# Shaping a minibinder for a Sulfuricurvum TOBE domain-containing protein

Target sequence: MITSARNTLYGTVDSVITGAVNSEVVLSVGTEKIVATLTNESVKHLDITIGSSAYALIKSSSIILAKIKPLRISARNVIKASVTDVVAGAVNSEIKMVIGNTELTAIITNESCEELMIKKDDEVYAIFKASSVIVGML

Starting binder, 66 residues: SDLEGYSPEELADYQEALGIWMEIIRNAYRRNGYSAAELDARKDEFIRAFRAWWNGETDDAPPPIP

Folding the sequences together gives this model.
């Protein structure tokens, strides 16, 4: 069963660091920071400005879960989460979590869920690439 | 269509997420002085890119404007 395939996280633009082609945009979402990487053209067209209300759209299947904090990985988002529910489907499991005060859902295979022995009340690390984050402005 | 295997809940999740993304595109077009007609001319392109991402055909999120 797949019941929640997306995450929409509301916050504010904390920083914008402009590179040659891409910019790093950091959103403050509750007590957490979410990092997005967008082309400079996208930042301009969305009119992303520091202090503005914004949101992040994150596909639940783009989130990787680990039981141990990963070391030396290229994914910019590594956030400690507490599992609140595990909903098993036919092939995939929906893992509902909280990061600080914010709800987050990941979708992983049943095999992965079993291998990691993910259960309610576990602490896990939610991992996702900055380039997999869609940013919208309010 | 790529959506034929979706349950009612999965379809609703997709449609809501697509709606959010299309609003991002619409707002970007408006802020840059593009007309609704210019967006409509490319609407299917934006929908196809989002659907491909949603279905796992690409890892990176689609750009809101080329």
């Amino acid at each position: 069963m797949i019941t929640s395939a997306r995450n929409t996280l509301y916050g504010t633009v904390d920083s914008v660091i402009t590179g040659a082609v891409n910019s790093e945009v950091v959103l403050s979402v509750g007590t957490e920071k979410i990092v997005a990487t967008l082309t400079n053209e996208s930042v301009k067209h969305l009119d992303i400005t520091i202090g503005s209300s914004a949101y992040a759209l994150i596909k639940s299947s783009s989130i990787i879960l680990a039981k141990i904090k990963p070391l030396r990985i290229s994914a910019r988002n590594v956030i400690k989460a507490s599992v609140t529910d595990v909903v098993a489907g036919a092939v995939n499991s929906e893992i509902k979590m909280v990061i600080g005060n914010t709800e987050l859902t990941a979708i992983i295979t049943n095999e992965s869920c079993e291998e990691l022995m993910i259960k309610k009340d576990d602490e896990v690390y939610a991992i996702f690439k900055a380039s997999s984050v869609i940013v919208g402005m309010l | 269509s790529d959506l034929e295997g979706y349950s009612p809940e999965e379809l609703a999740d997709y449609q809501e997420a697509l709606g959010i993304w299309m609003e991002i595109i619409r707002n970007a077009y408006r802020r840059n002085g593009y007309s609704a007609a210019e967006l409509d001319a490319r609407k299917d392109e934006f929908i196809r890119a989002f659907r491909a991402w949603w279905n796992g055909e690409t890892d990176d999120a689609p750009p809101p404007i080329p």

The binder's first helix runs from target Ala5 and Arg6, across Tyr55, to His45 and Asp47. Its second helix meets target Lys59 and Ile134, and its C-terminal loop stretches from target Ser131 to the helix bearing Ser42, His45 and Leu46.

Every structure and effect here is a computational prediction, with nothing measured in a lab. Substitutions are always in the binder, and each mutant is compared with the parent, the best design so far.

## The C-terminal loop and second helix

Q: What does P63E do in the C-terminal loop?

A: Predicted affinity is much higher. Binder Pro63 only grazes target Ser42, whereas glutamate hydrogen-bonds to target Thr39 and Ser42, whose hydroxyls probably suit a carboxylate. Binder Tyr34 also gains contact with target His45. This mutant becomes the parent.

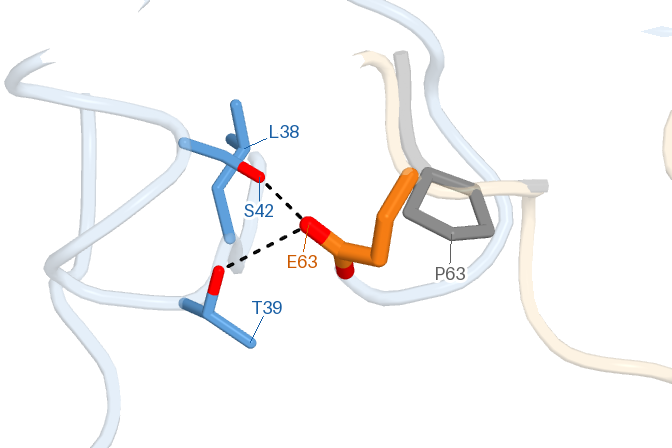
P63E near target Leu38, Thr39 and Ser42, with the old side chain gray, the new one orange and target residues blue. Here and below, any dashes link polar atoms that lie close in one sampled model; the discussion ignores those that don't recur across predictions.

Q: How does E16A/E63P/P64E, spanning the first helix and loop, fare?

A: It is predicted to impair binding severely. Binder Glu16's salt bridge to target Arg6 is removed, along with Glu63's hydrogen-bonding group and the Pro64 ring that rests on target Leu46. The mutant cannot be placed reliably, so its contacts are unknown.

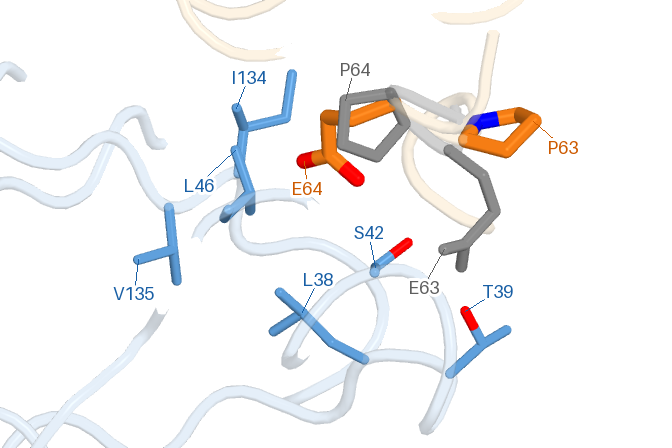
P64E and E63P near target Thr39, Ser42 and Leu46.

Q: What follows from W53Q in the second helix?

A: Predicted affinity is much lower. Binder Trp53 lies against target Lys59 and Ile134, while glutamine only hydrogen-bonds to the backbone of target Ser132. A small polar group apparently cannot replace the broad aromatic surface.

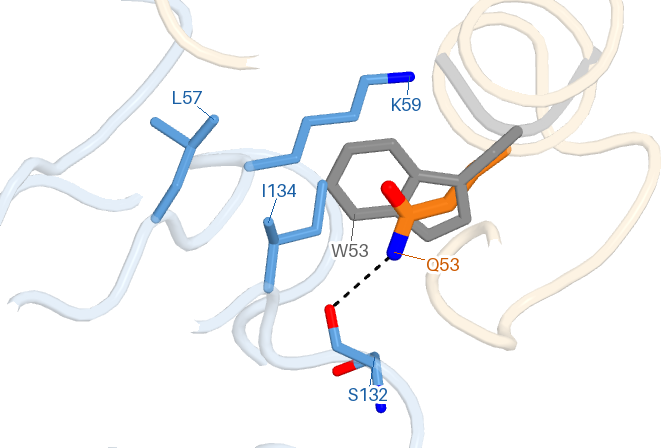
W53Q near target Lys59, Ser132 and Ile134.

Q: What about W54F/E63P/P64E, in the second helix and loop?

A: This is predicted to be strongly deleterious, and no dependable binding mode emerges. Phenylalanine shrinks the ring that meets target Ala5, Arg6 and Lys59. However, the same loop substitutions appear in an earlier poor mutant, so W54F's own effect is unclear.

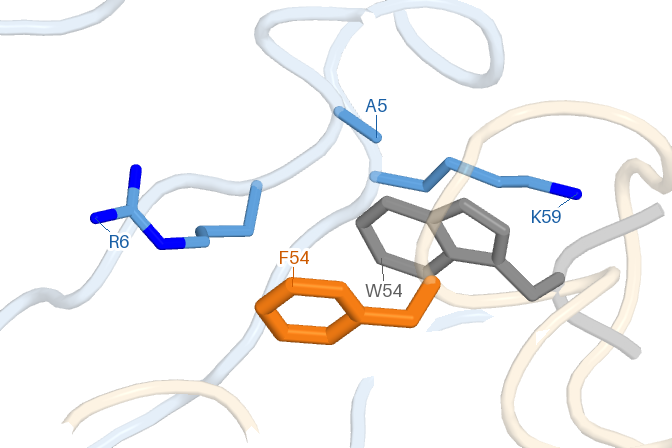
W54F near target Ala5, Arg6 and Lys59.

## The Tyr55 and His45 surfaces of the target

Q: What happens with I20V, midway along the first helix?

A: It is expected to reduce affinity. Binder Ile20 touches target Arg6 and Tyr55, but valine, a carbon shorter, keeps only Tyr55. The lost reach may explain the decline.

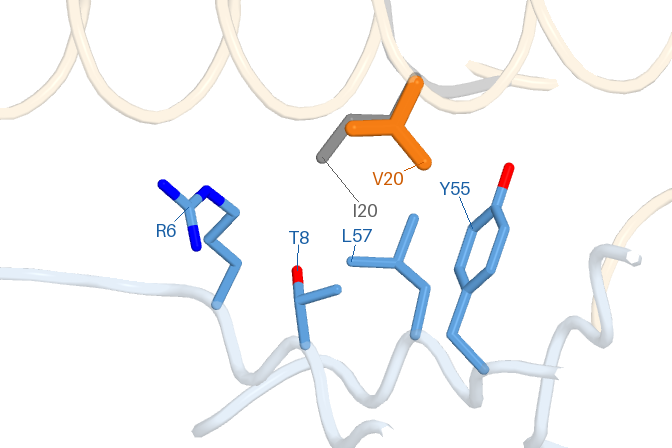
I20V near target Arg6, Tyr55 and Leu57.

Q: How does A17V/I24R/D60N, in the first helix and loop, compare?

A: Predicted affinity is far lower, and the binder's placement is uncertain. Arginine puts a charge where binder Ile24 nestles against target Tyr55 and Gly136, while asparagine cannot keep binder Asp60's salt bridge to target Lys129. Either could matter, as could the added bulk at position 17.

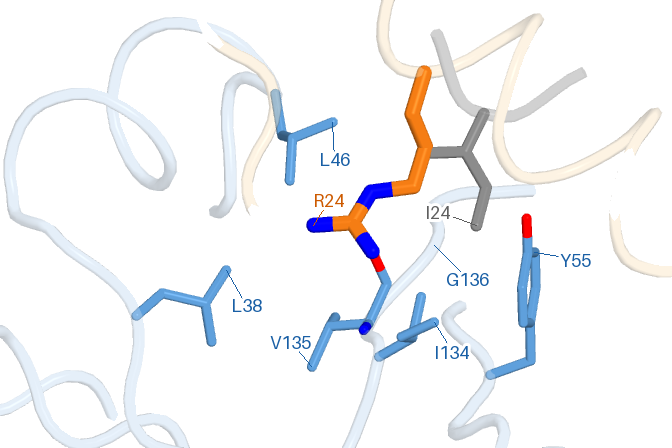
I24R near target Tyr55, Ile134 and Gly136.

Q: What does A28D/N32E/D59P do, late in the first helix and in the loop?

A: It is expected to reduce affinity sharply, leaving no trustworthy model of the complex. Binder Ala28 and Asn32 both meet target His45, the latter with hydrogen bonds, and binder Asp59's backbone bonds to target Ser132. Burying carboxylates may be costly, or proline may distort the loop.

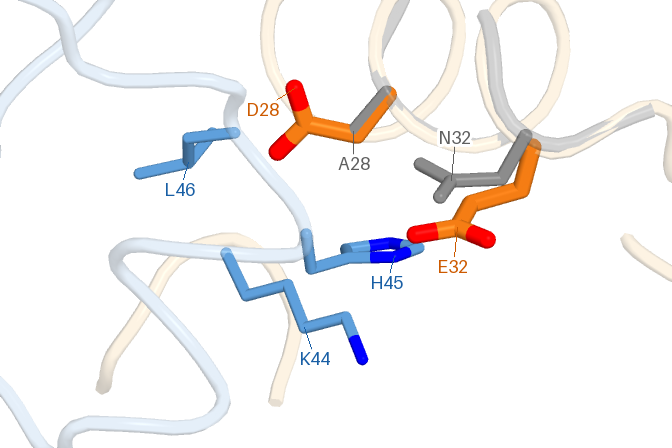
N32E and A28D, laid onto the parent's pose, near target Lys44, His45 and Leu46.

Q: What comes of the adjacent first-helix substitutions I20V/W21F?

A: They are predicted to impair binding greatly. Since I20V alone costs less, W21F probably adds to the damage. Phenylalanine still touches target Ile134, but binder Ala28 and Tyr34 lose target His45, suggesting that the larger tryptophan helps seat the helix.

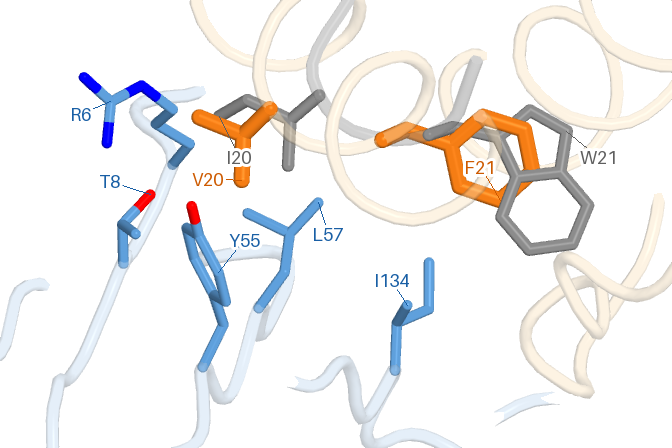
I20V and W21F near target Tyr55, Leu57 and Ile134.

Q: How do the loop substitutions Y34L/P64Y/I65H fare?

A: Predicted affinity is lower. Binder Tyr64 reaches target His45 and Leu46, but Leu34 has no lasting contact, and His65 only brushes the target where isoleucine covers its Glu41, Ser42 and His45. The losses around this target helix seem to outweigh the gains.

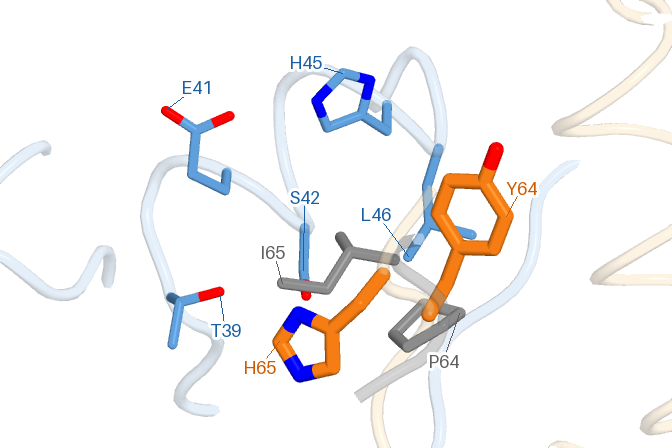
P64Y and I65H near target Glu41, Ser42, His45 and Leu46.

Q: What is the effect of A17S/I20V in the first helix?

A: The pair is predicted to improve binding and is carried forward. Binder Ser17 settles against target Leu57, which alanine hardly reaches, and Val20 now meets target Thr3, Ser4, Ala5, Tyr55 and Leu57. Binder Glu10 also gains target Ile107. Because I20V alone is unfavorable, serine makes the difference in this pairing, perhaps by shifting how the helix sits.

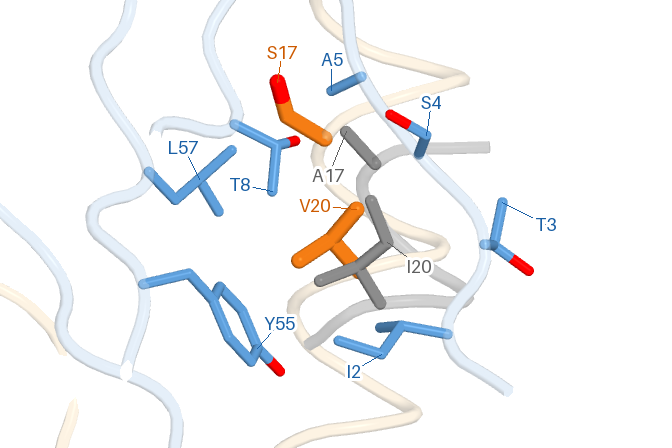
I20V and A17S near target Thr3, Ser4, Ala5, Tyr55 and Leu57.

## The target's Arg6 patch and the loop's path

Q: What does D13E/D44P/I65L, spread over both helices and the loop, do?

A: It is expected to enhance affinity and becomes the parent. Binder Glu13 keeps aspartate's hydrogen bonds to target Ser60 and, plausibly through its extra length, forms a salt bridge to target Arg6 as binder Glu16 loses its own. Binder Leu65 extends contact from target Glu41 to Ser42 and His45, while binder Pro44 stays off the interface. No single substitution can take the credit.

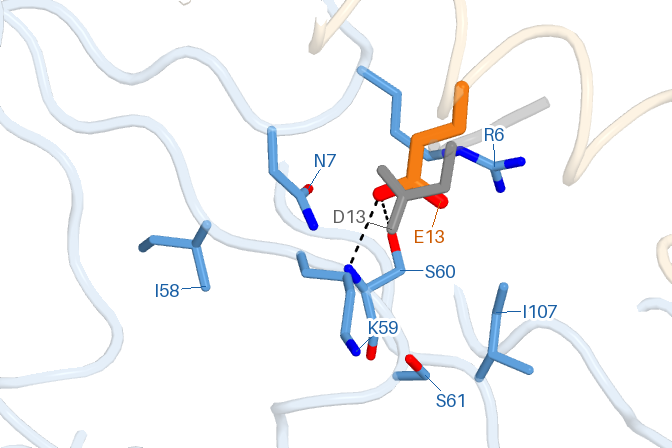
D13E near target Arg6, Lys59 and Ser60.

Q: How does A61I in the C-terminal loop compare?

A: It is predicted to be highly deleterious. Binder Ala61 fits against target Ser132 and Ile134 and makes a backbone-to-backbone hydrogen bond with target Ser131. Isoleucine adds contact with target Val133 but loses that bond, probably because its bulk displaces the loop.

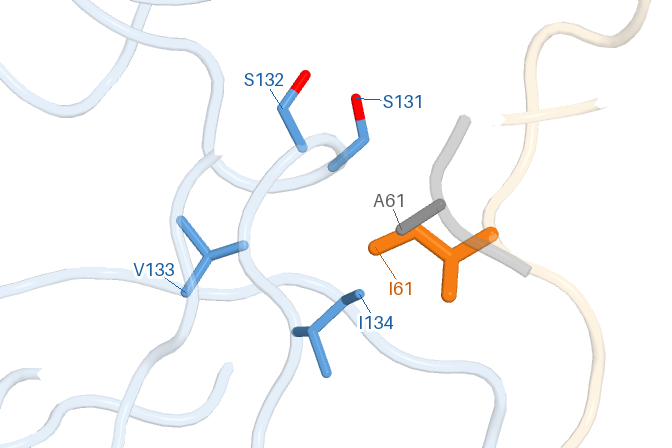
A61I near target Ser131, Ser132, Val133 and Ile134.

Q: What happens when E63P/L65I restores two starting loop residues?

A: Predicted affinity is lower. Binder Ile65 touches the same target residues as leucine, whereas Pro63 gives up the hydrogen bonds to target Thr39 and Ser42. Given the first mutant, losing glutamate is the likelier cause.

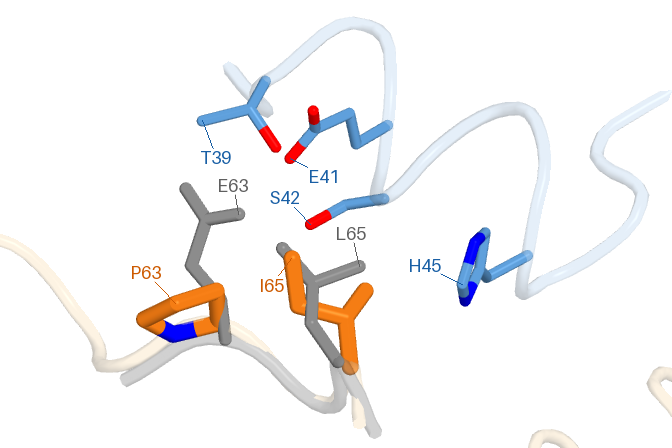
L65I and E63P near target Thr39, Glu41, Ser42 and His45.

Q: What about E10A/Y34G/F50N, in the helices and their connecting loop?

A: It is expected to reduce affinity substantially. Binder Glu10, Tyr34 and Phe50 touch target Ile107, His45 and Ile134 respectively, and none of their replacements keeps a stable contact. Lost packing is a plausible cause, though the contributions cannot be separated.

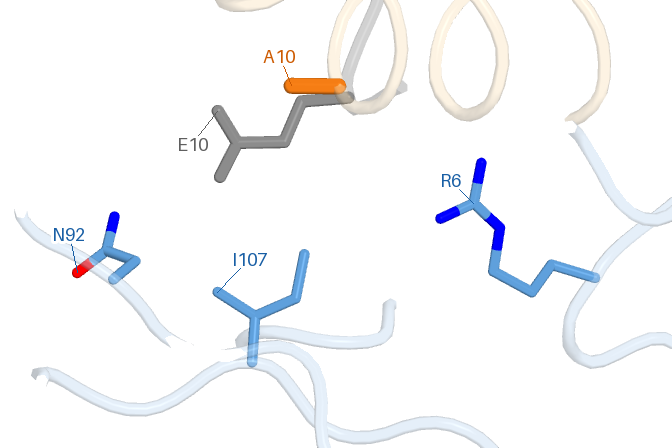
E10A near target Arg6, Asn92 and Ile107.

Q: What does an aromatic ring in the loop, A61Y, do?

A: Predicted affinity is much lower. Tyrosine reaches target Leu38 and Ser42 and bonds to the backbone of target Val135, but alanine's backbone bond to target Ser131 disappears. As with isoleucine, new contacts apparently cannot make up for disturbing a close fit.

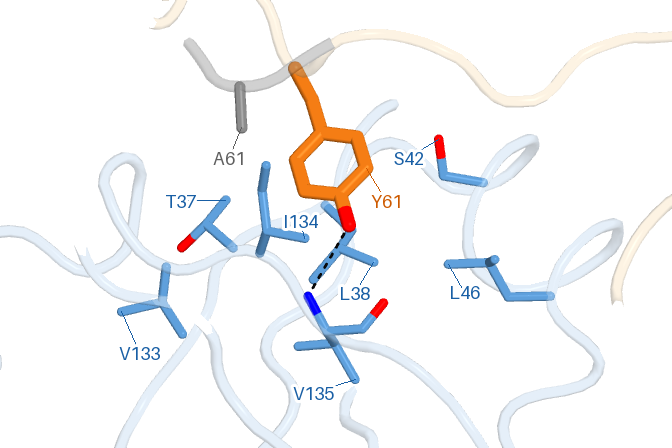
A61Y, with the parent laid onto the new pose, near target Leu38, Ser42, Ile134 and Val135.

## The first helix's face and the target's hydroxyls

Q: How does V20Y/N27E/E63D, in the first helix and loop, fare?

A: It is predicted to impair binding markedly. Binder Tyr20 keeps target Tyr55 but trades Thr3, Ser4 and Leu57 for Ala5, Thr8 and a hydrogen bond to target Tyr10. Binder Glu27 finds no steady partner, and Asp63 loses the hydrogen bond to target Thr39. Contacts with target His45 also thin out, perhaps because the binder shifts.

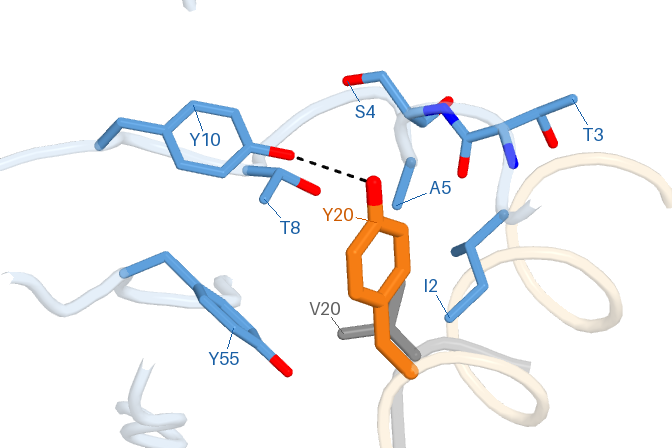
V20Y near target Ala5, Thr8, Tyr10 and Tyr55.

Q: What follows from I24L/E63D/P64G, in the same two segments?

A: It is predicted to be strongly deleterious. Binder Leu24 swaps target Tyr55 for Ile2, Asp63 bonds only to target Ser42, and Gly64 loses proline's hold on target His45 and Leu46. Altered branching, shorter reach and a floppier loop could each contribute.

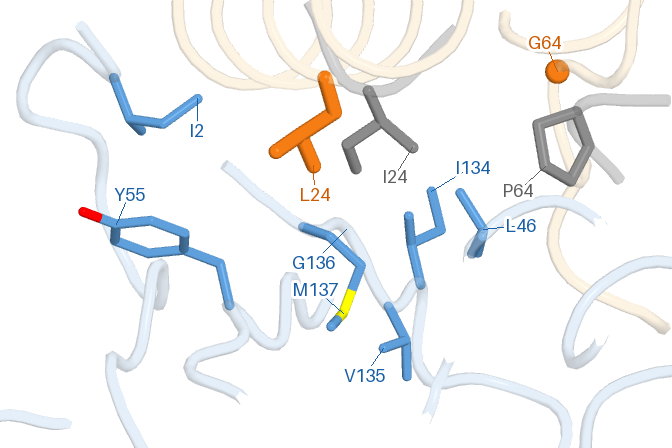
I24L and P64G near target Ile2, Leu46, Tyr55 and Gly136.

## The whole interface

The best design carries D13E/A17S/I20V/D44P/P63E/I65L, and its predicted affinity is much higher than the starting binder's.

Its sequence: SDLEGYSPEELAEYQESLGVWMEIIRNAYRRNGYSAAELDARKPEFIRAFRAWWNGETDDAPEPLP

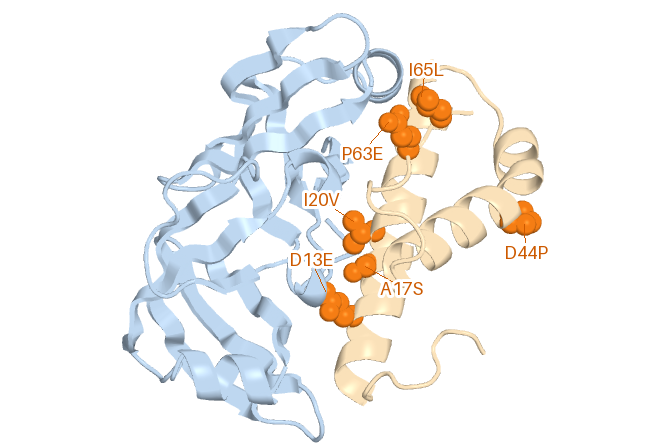
The final complex, with the target pale blue, the binder pale orange and side chains that differ from the start as orange spheres.

The predictions most clearly favor three binder features: glutamate at 63 for target Thr39 and Ser42, a small alanine at 61 that lets the backbone pair with target Ser131, and tryptophan at 53 against target Lys59 and Ile134.

With less certainty, combined substitutions favor aromatic Trp21 and Phe50 over target Ile134, nonpolar Ile24 on target Tyr55, Glu13 beside target Arg6 and Ser60, and Asn32, Tyr34, Pro64 and Leu65 around target His45. Binder Val20 is favored only alongside Ser17.

The predictions disfavor bulk at binder position 61, glutamine at 53 and proline at 63. They also suggest avoiding the shorter aspartate at 63 and new charges at 24, 28, 32 or 64.